A lone histidine supplied the only aromatic ring in a largely helical site on the target, a bacterial DUF1289 domain-containing protein. The binder set against it was a nanobody.

Target sequence: MNQSITTTKNRATKPGSIKPNTTEAMRSLLSEIRRCIPLDLPEASLCGGKCLGCSKKMLEMLDTEVCFWESRLDDEVPGLADLKSLQRLAERTHKILKRNQLV

Starting nanobody: QVQLVESGGGLVQAGGSLRLSCAASGFTVGFFRTAWYRQAPGKEREWVAAIDIIGGGTKYADSVKGRFTISRDNAKNTVYLQMNSLKPEDTAVYYCYVYGSPDYWGQGTQVTVSA

Modelled complex:
């Protein structure tokens, strides 16, 4: 099903309709994290990088948070602080991986 | 309610510059991948530029690479398109687009580049 909404007037803007909420923002963020960051990178791939422990630690921390939210979004609504915290962790992780040439 | 409001369009001579703004309300734009599209008269809407939410990555259509720059100001909840060295071929309605479920589009802002 293609939800291609070409104007704000036609689909997403019914008077009194549910606004895009933090759940949608979290789904978007989780999807983008998996697109940009190799969370399931095997430990063998980390053996040759400088600052190997930093990359491994950051990947483990990020993976934990990603899996937590993926498993709970049907039951728990994230707050704005949860979104900002996950985004910061993802940015730090990406920066470290980029320095270590893993992304 | 979600809104994307484009502004900054207008009439400009070839070689000139414009900066388009896409102000988002009803959601935080920094959590979503965002793009600019344009539609010239009689043509299909075409992708112009996109900005990622992690790592600051940007991508451009070949026709605008080196001339256009997409950026985001999360404090203002706004995405920008800086358009330099404008050509008559850049004449179009420019639309802000946010990737999501559902997708969101702005109403567009007209850019007209005269020879």
């Amino acid at each position: 099903m293609n939800q291609s909404i070409t104007t704000t007037k036609n689909r997403a803007t019914k008077p009194g309709s549910i606004k895009p909420n933090t759940t949608e923002a979290m789904r978007s963020l989780l999807s983008e994290i998996r697109r940009c960051i190799p969370l399931d990178l095997p430990e063998a791939s980390l053996c040759g990088g400088k600052c190997l422990g930093c990359s491994k630690k950051m990947l483990e921390m990020l993976d934990t948070e990603v899996c937590f939210w993926e498993s709970r979004l049907d039951d728990e609504v994230p707050g704005l602080a949860d979104l900002k915290s996950l985004q910061r962790l993802a940015e730090r992780t990406h920066k470290i991986l980029k320095r270590n040439q893993l992304v | 309610q979600v809104q994307l409001v484009e502004s900054g369009g207008g009439l400009v001579q070839a070689g000139g510059s414009l900066r388009l703004s896409c102000a988002a309300s009803g959601f935080t734009v920094g959590f979503f991948r965002t793009a600019w599209y344009r539609q010239a008269p009689g043509k299909e809407r075409e992708w112009v530029a996109a900005i990622d939410i992690i790592g600051g990555g940007t991508k451009y259509a070949d026709s605008v690479k080196g001339r256009f720059t997409i950026s985001r100001d999360n404090a203002k909840n706004t995405v920008y398109l800086q358009m330099n060295s404008l050509k008559p071929e850049d004449t179009a309605v420019y639309y802000c687009y946010v990737y999501g479920s559902p997708d969101y589009w702005g109403q567009g802002t007209q850019v007209t580049v005269s020879a």

All structures and outcomes here were computed rather than measured, and may not reflect real binding. Numbering is sequential along each chain, not by antibody convention.

In the starting model, Phe31 and Phe32 of the binder's CDR1 loop lay around target Ala25. From CDR2, Ile53 rested on target Leu29 and Glu32, while Ile54 reached the histidine, His94.

## Variant 1: positions 33, 54 and 55

The replacements were arginine 33 to threonine, isoleucine 54 to tyrosine and glycine 55 to phenylalanine. Arg33 had touched target Glu32 near Arg35, Ile54 had met target Ile33, Ala90 and His94, and the Gly55 backbone had hydrogen-bonded to target Glu91. The variant behaved in prediction as a severely compromised binder. No reliable pose emerged, perhaps because two new rings crowded CDR2.

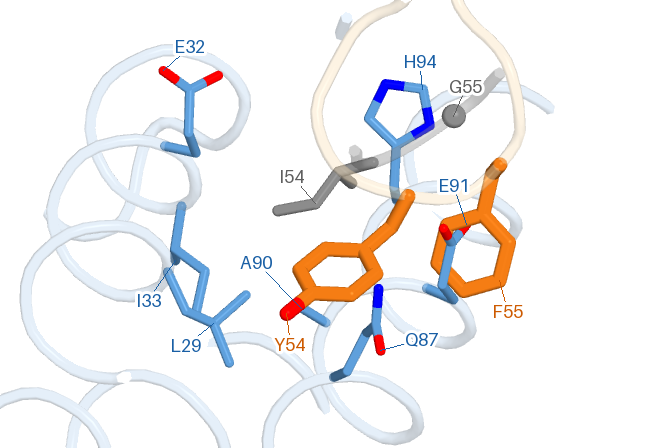
Isoleucine 54 to tyrosine and glycine 55 to phenylalanine, overlaid on the earlier pose, with old side chains gray, new ones orange and target residues, including Glu91 and His94, blue. The close-ups each come from a single predicted structure, whose polar contacts are dashed; the text counts only contacts that most of the models share.

## Variant 2: positions 31 and 101

Next came phenylalanine 31 to methionine and, in CDR3, serine 101 to tyrosine. Phe31 had nestled among target Ala25, Leu80, Leu83 and Gln87, while Ser101 had grazed target Glu24. Predicted binding was sharply down. The complex was uncertain, but a flexible chain may have substituted poorly for a flat ring.

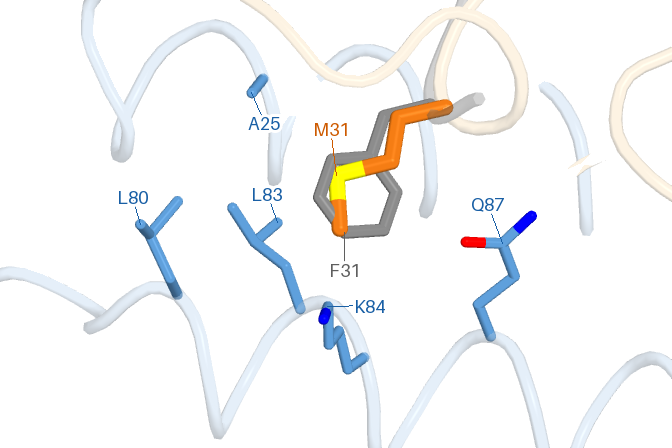
Phenylalanine 31 to methionine, among target Ala25, Leu80, Leu83 and Gln87.

## Variant 3: positions 32, 52 and 104

This variant combined phenylalanine 32 to tryptophan, aspartate 52 to glycine and tyrosine 104 to proline, one in each CDR. Phe32 had covered target Glu24, Ala25 and Ser28, Asp52 had paired with target Arg35, and Tyr104 had leaned on target Pro20. The computed advantage went heavily to the incumbent, still the starting design. Without a dependable pose, either tryptophan's bulk or proline's rigidity remained a plausible cause.

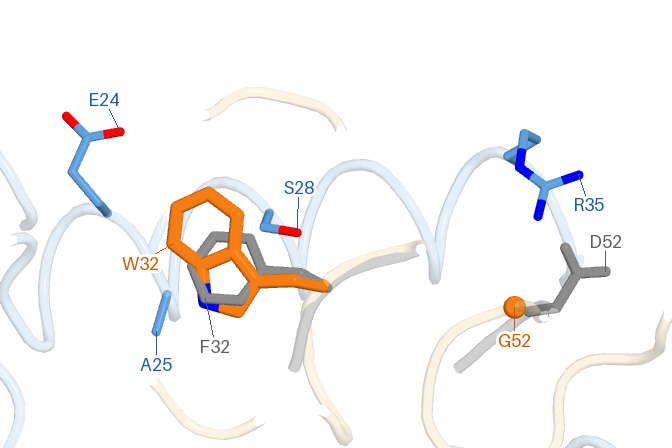
Phenylalanine 32 to tryptophan and aspartate 52 to glycine, overlaid on the earlier pose near target Glu24, Ser28 and Arg35.

## Variant 4: positions 52, 55 and 57

Within CDR2, the replacements were aspartate 52 to glycine, glycine 55 to asparagine and glycine 57 to glutamate. Asp52 had bridged to target Arg35 but sat near like-charged Glu32. Gly55 had bonded to target Glu91, and Gly57 had lacked a steady partner. Taken together, they appeared to favor binding in the model, and this became the incumbent.

In a shifted pose, Asn55 kept the backbone bond, added one to the backbone of target Glu91, and lay against that residue and Lys95. Glu57 met target His94 and formed a salt bridge with Lys98, while the Ile53 backbone gained a bond to target Gln87. Both the new contacts and reduced repulsion could have helped.

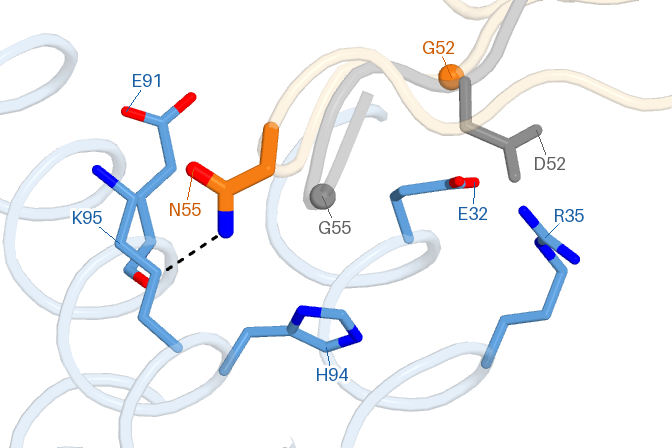
Glycine 55 to asparagine and aspartate 52 to glycine, with target Glu32, Arg35, Glu91 and Lys95.

## Variant 5: positions 53 and 104

Isoleucine 53 to lysine accompanied tyrosine 104 to leucine. Ile53 had rested on target Leu29 and Glu32, whereas Tyr104 no longer held a steady contact. According to the prediction, the pair made the binder far worse at holding the target. Its placement was unresolved, though burying a charge against target Leu29 would probably be costly.

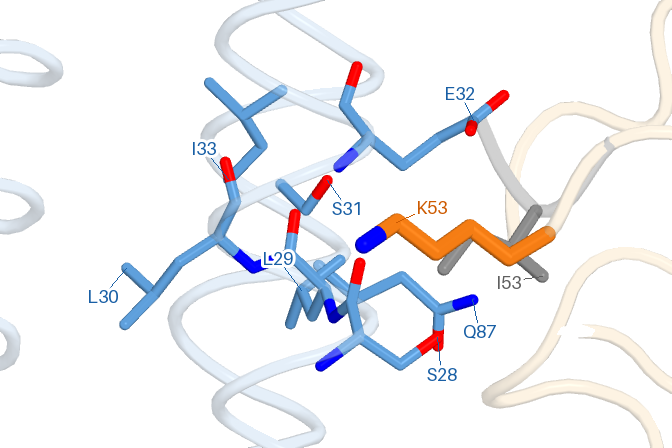
Isoleucine 53 to lysine, overlaid on the earlier pose near target Leu29, Glu32 and Gln87.

## Variant 6: positions 27 and 32

CDR1 received phenylalanine 27 to asparagine and phenylalanine 32 to leucine. Both rings had touched target Pro20, and Phe32 had also covered target Glu24, Ala25 and Ser28. The variant was expected to bind much more weakly than the incumbent. It had no trustworthy pose, possibly reflecting the loss of aromatic faces, which sit well against proline.

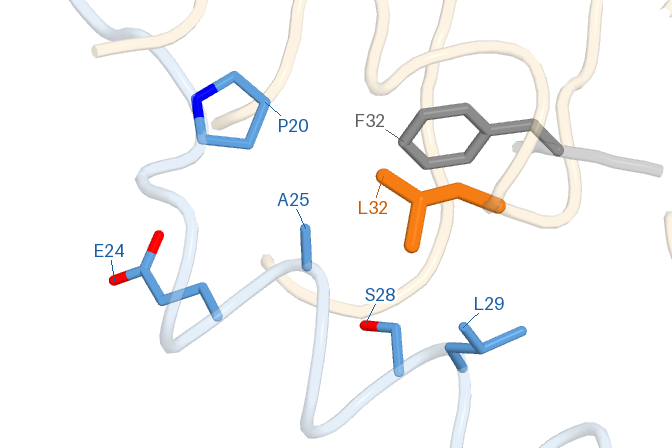
Phenylalanine 32 to leucine, beside target Pro20, Glu24, Ala25 and Ser28.

## Variant 7: positions 31 and 102

Phenylalanine 31 to tryptophan came with proline 102 to asparagine in CDR3. Phe31 had occupied the patch around target Leu83, and Pro102 had made no lasting contact. The variant behaved as an improved binder in the model and became the incumbent.

The pose shifted, with Trp31 keeping the old contacts and reaching target Lys84, and Ile53 adding target Ser28. Asn102 only brushed target Thr6, so the larger ring seemed the likelier contributor, although it was not tested alone.

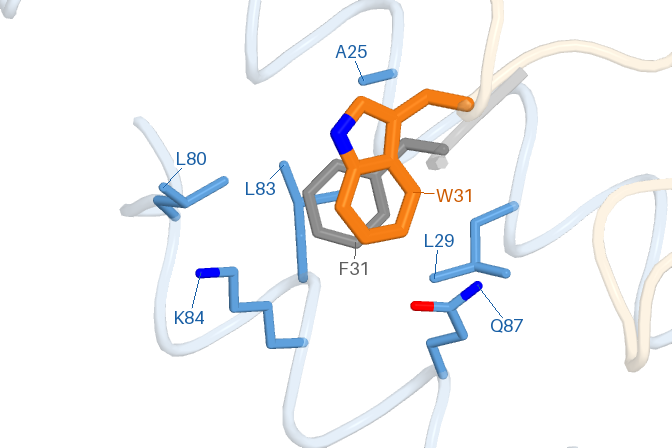
Phenylalanine 31 to tryptophan, among target Ala25, Leu83, Lys84 and Gln87.

## Variant 8: positions 31, 54 and 102

The replacements were tryptophan 31 to glycine, isoleucine 54 to leucine and asparagine 102 to glycine. Trp31 had covered the target's Leu83 patch, Ile54 had met target Glu32, Ala90, Glu91 and His94, and Asn102 had skimmed target Thr6. Computed binding fell steeply. No convincing pose remained, and removal of the whole indole ring was the obvious suspect.

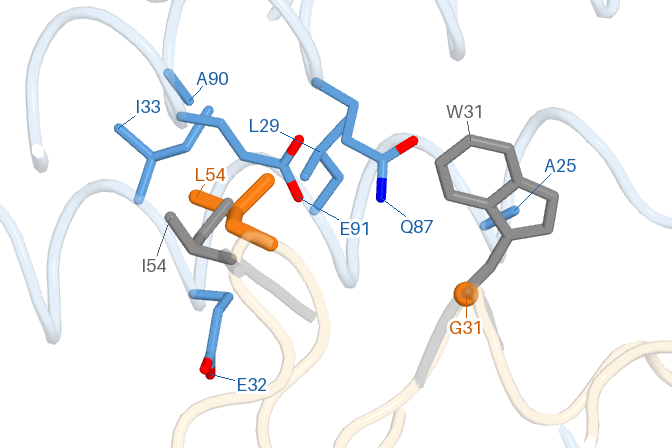
Isoleucine 54 to leucine and tryptophan 31 to glycine, overlaid on the earlier pose near target Ala25, Gln87 and Ala90.

## Variant 9: positions 52 and 101

Glycine 52 to asparagine was paired with serine 101 to alanine. The old residues had only grazed target Glu32 and Glu24, respectively. The predicted advantage lay with the incumbent by a wide margin. The variant could not be placed reliably, which such faint contacts did not explain.

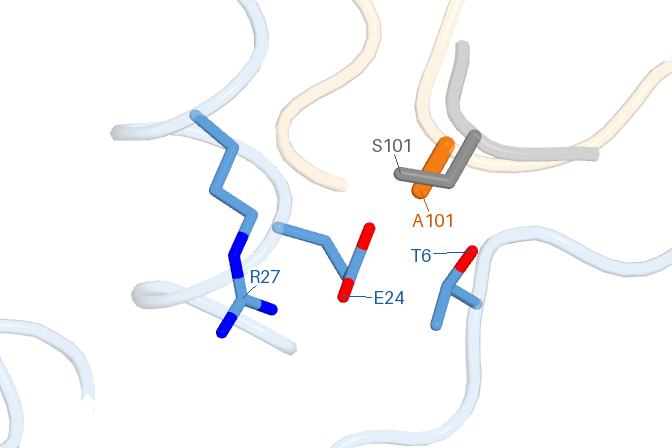
Serine 101 to alanine, overlaid on the earlier pose near target Thr6, Glu24 and Arg27.

## Variant 10: positions 28 and 99

Threonine 28 to aspartate in CDR1 joined tyrosine 99 to glutamate in CDR3. Neither old residue had touched the target consistently. As a pair, they appeared to favor modelled binding, and both were carried forward.

The pose moved and Glu99 formed a salt bridge with target Arg35, while Asp28 found no steady partner. The bridge plausibly offset repulsion between that arginine and binder Arg33.

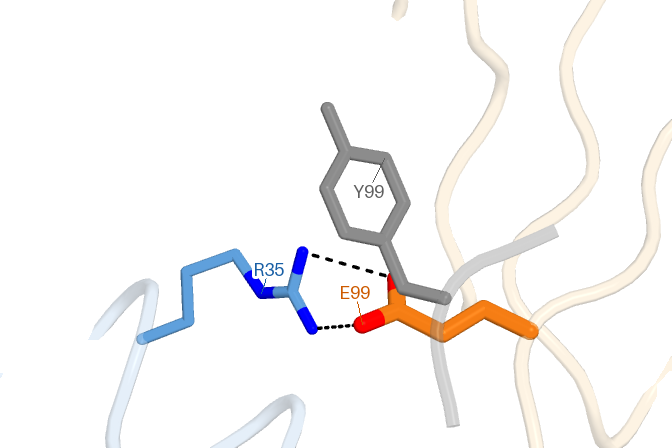
Tyrosine 99 to glutamate, with target Arg35.

## Variant 11: positions 31 and 55

Tryptophan 31 to phenylalanine came with asparagine 55 to phenylalanine. Trp31 had contacted target Ala25, Leu83, Lys84 and Gln87, and Asn55 had bonded to target Glu91. According to the prediction, the binder became much worse at holding the target. Its pose was indeterminate. Since earlier designs had accommodated Phe31, suspicion fell more on Phe55, whose side chain could not replace asparagine's hydrogen bond.

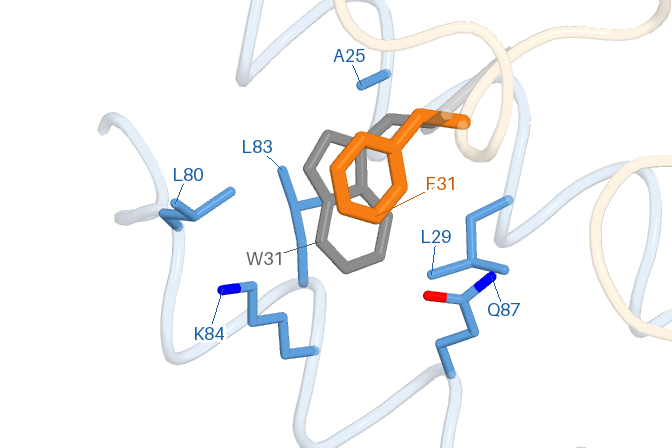
Tryptophan 31 to phenylalanine, among target Ala25, Leu83, Lys84 and Gln87.

## Variant 12: positions 33 and 101

Here the replacements were arginine 33 to methionine and serine 101 to alanine. Arg33 had sat near target Arg35, and Ser101 had brushed target Glu24 and Arg27. The variant was expected to bind more weakly than the incumbent.

In an altered pose, Met33 only skimmed the target, Ala101 gained packing and a backbone bond with target Glu24, and Tyr104 met target Pro20. With a repulsion also removed, the contacts did not account for the decline.

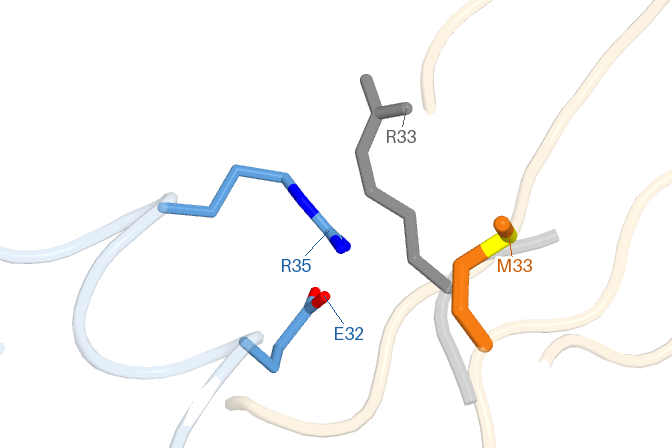
Arginine 33 to methionine, beside target Glu32 and Arg35.

## Variant 13: positions 54 and 103

Isoleucine 54 to tyrosine was combined with aspartate 103 to glutamine in CDR3. Ile54 had lain against target Ala90, Glu91 and His94, while Asp103 had scarcely reached target Thr7. The variant behaved as a badly compromised binder in prediction. As in the earlier variant carrying Tyr54, no credible pose emerged, suggesting too little room for the ring.

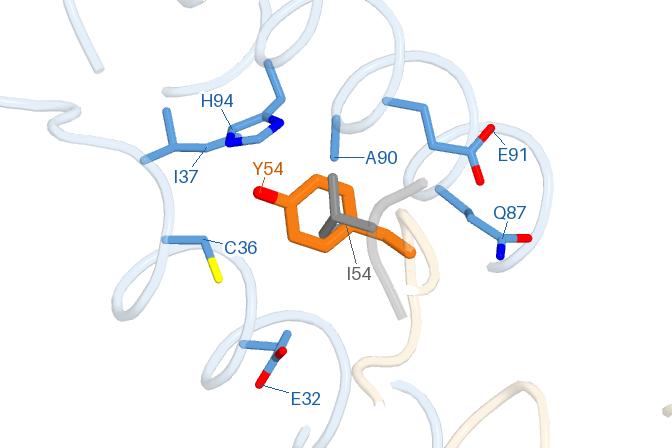
Isoleucine 54 to tyrosine, near target Ala90, Glu91 and His94.

## Variant 14: positions 52 and 55

Glycine 52 to asparagine returned alongside asparagine 55 to tyrosine. Gly52 had grazed target Glu32, and Asn55 had engaged target Glu91 and Lys95. Predicted binding was far lower.

Asn52 hydrogen-bonded to target Glu32, and Tyr55 kept the bonds to target Glu91. However, the pose shifted, and Tyr55, Ile53 and Glu57 lost their respective contacts with target Lys95, Gln87 and His94. Both Asn52 variants fared poorly, hinting that this loop needed glycine's small size or flexibility.

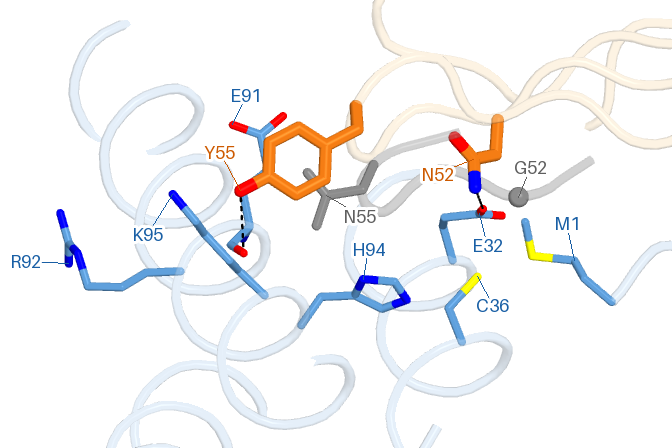
Asparagine 55 to tyrosine and glycine 52 to asparagine, with target Glu32, Glu91, His94 and Lys95.

## Variant 15: positions 26, 57 and 104

The replacements were glycine 26 to threonine in CDR1, glutamate 57 to serine and tyrosine 104 to lysine. Glu57 had engaged target His94 and Lys98. Gly26 had brushed target Lys19 and Pro20, and Tyr104 had grazed target Thr7. The computed comparison was roughly a tie, and the incumbent stayed.

Ser57 gave up both glutamate contacts, and as the pose moved, the Ile53 backbone bond switched from target Gln87 to Glu32. The salt bridge was apparently either dispensable or compensated for.

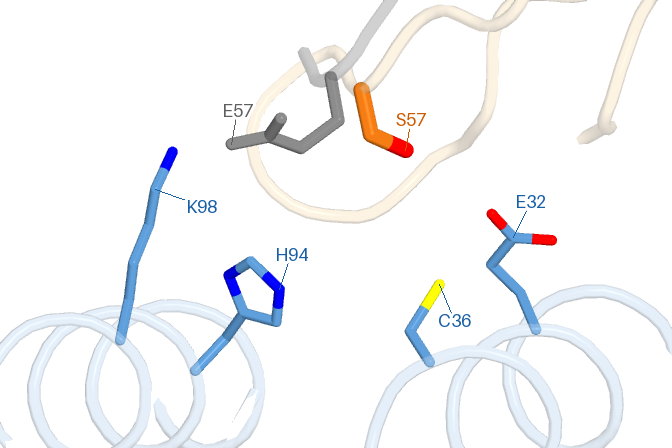
Glutamate 57 to serine, with target Glu32, His94 and Lys98.

## Variant 16: positions 55 and 104

Asparagine 55 to arginine accompanied tyrosine 104 to leucine. Asn55 had bonded to target Glu91, and Tyr104 had just reached target Thr7. Taken together, they appeared to disfavor binding in the model.

Arg55 lay along target Glu91, His94 and Lys95 but lacked the bond to the Glu91 backbone, and the shifted pose cost Ile53 its bond to target Gln87. A long cation may have been ill suited beside the target's lysines.

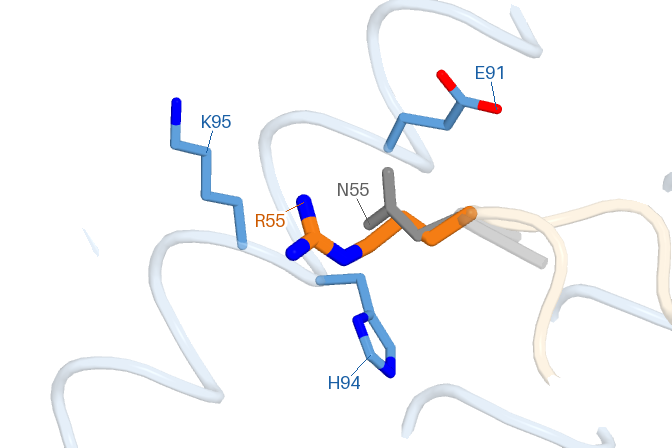
Asparagine 55 to arginine, beside target Glu91, His94 and Lys95.

## The resulting design

Variant 10 was the best overall, with a confidently modelled interface and far better predicted binding than the start. It carried Asp28, Trp31, Gly52, Asn55, Glu57, Glu99 and Asn102.

Final nanobody: QVQLVESGGGLVQAGGSLRLSCAASGFDVGWFRTAWYRQAPGKEREWVAAIGIINGETKYADSVKGRFTISRDNAKNTVYLQMNSLKPEDTAVYYCYVEGSNDYWGQGTQVTVSA

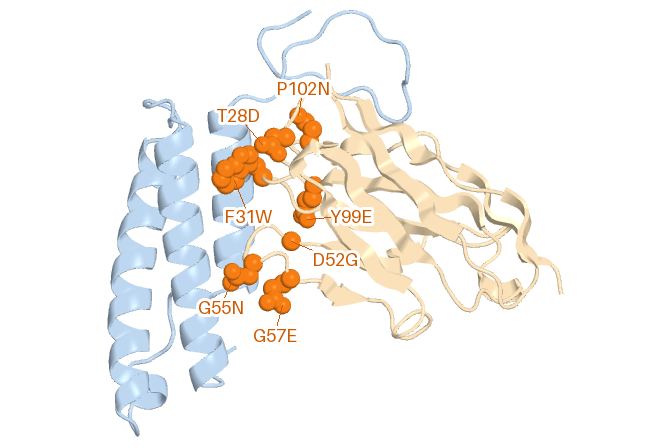
The final complex, with the target pale blue, the binder pale orange and side chains that differ from the start as orange spheres.

## What the target wants

Because replacements always came in groups, the preferences at single positions remained inferences. In CDR1, the predictions favored aromatics: tryptophan at 31 against target Ala25, Leu83, Lys84 and Gln87, and phenylalanines at 27 and 32 over target Pro20 and the nearby helix. In CDR2, they favored glycine at 52, isoleucines at 53 and 54, and a compact hydrogen-bond donor, asparagine, at 55 facing target Glu91. An acid at 99 suited target Arg35, while the one at 57 seemed more negotiable.

The predictions went against designs that stripped CDR1 of its rings, put a charge at 53, introduced rings at 54 or 55, or placed arginine at 55 or asparagine at 52.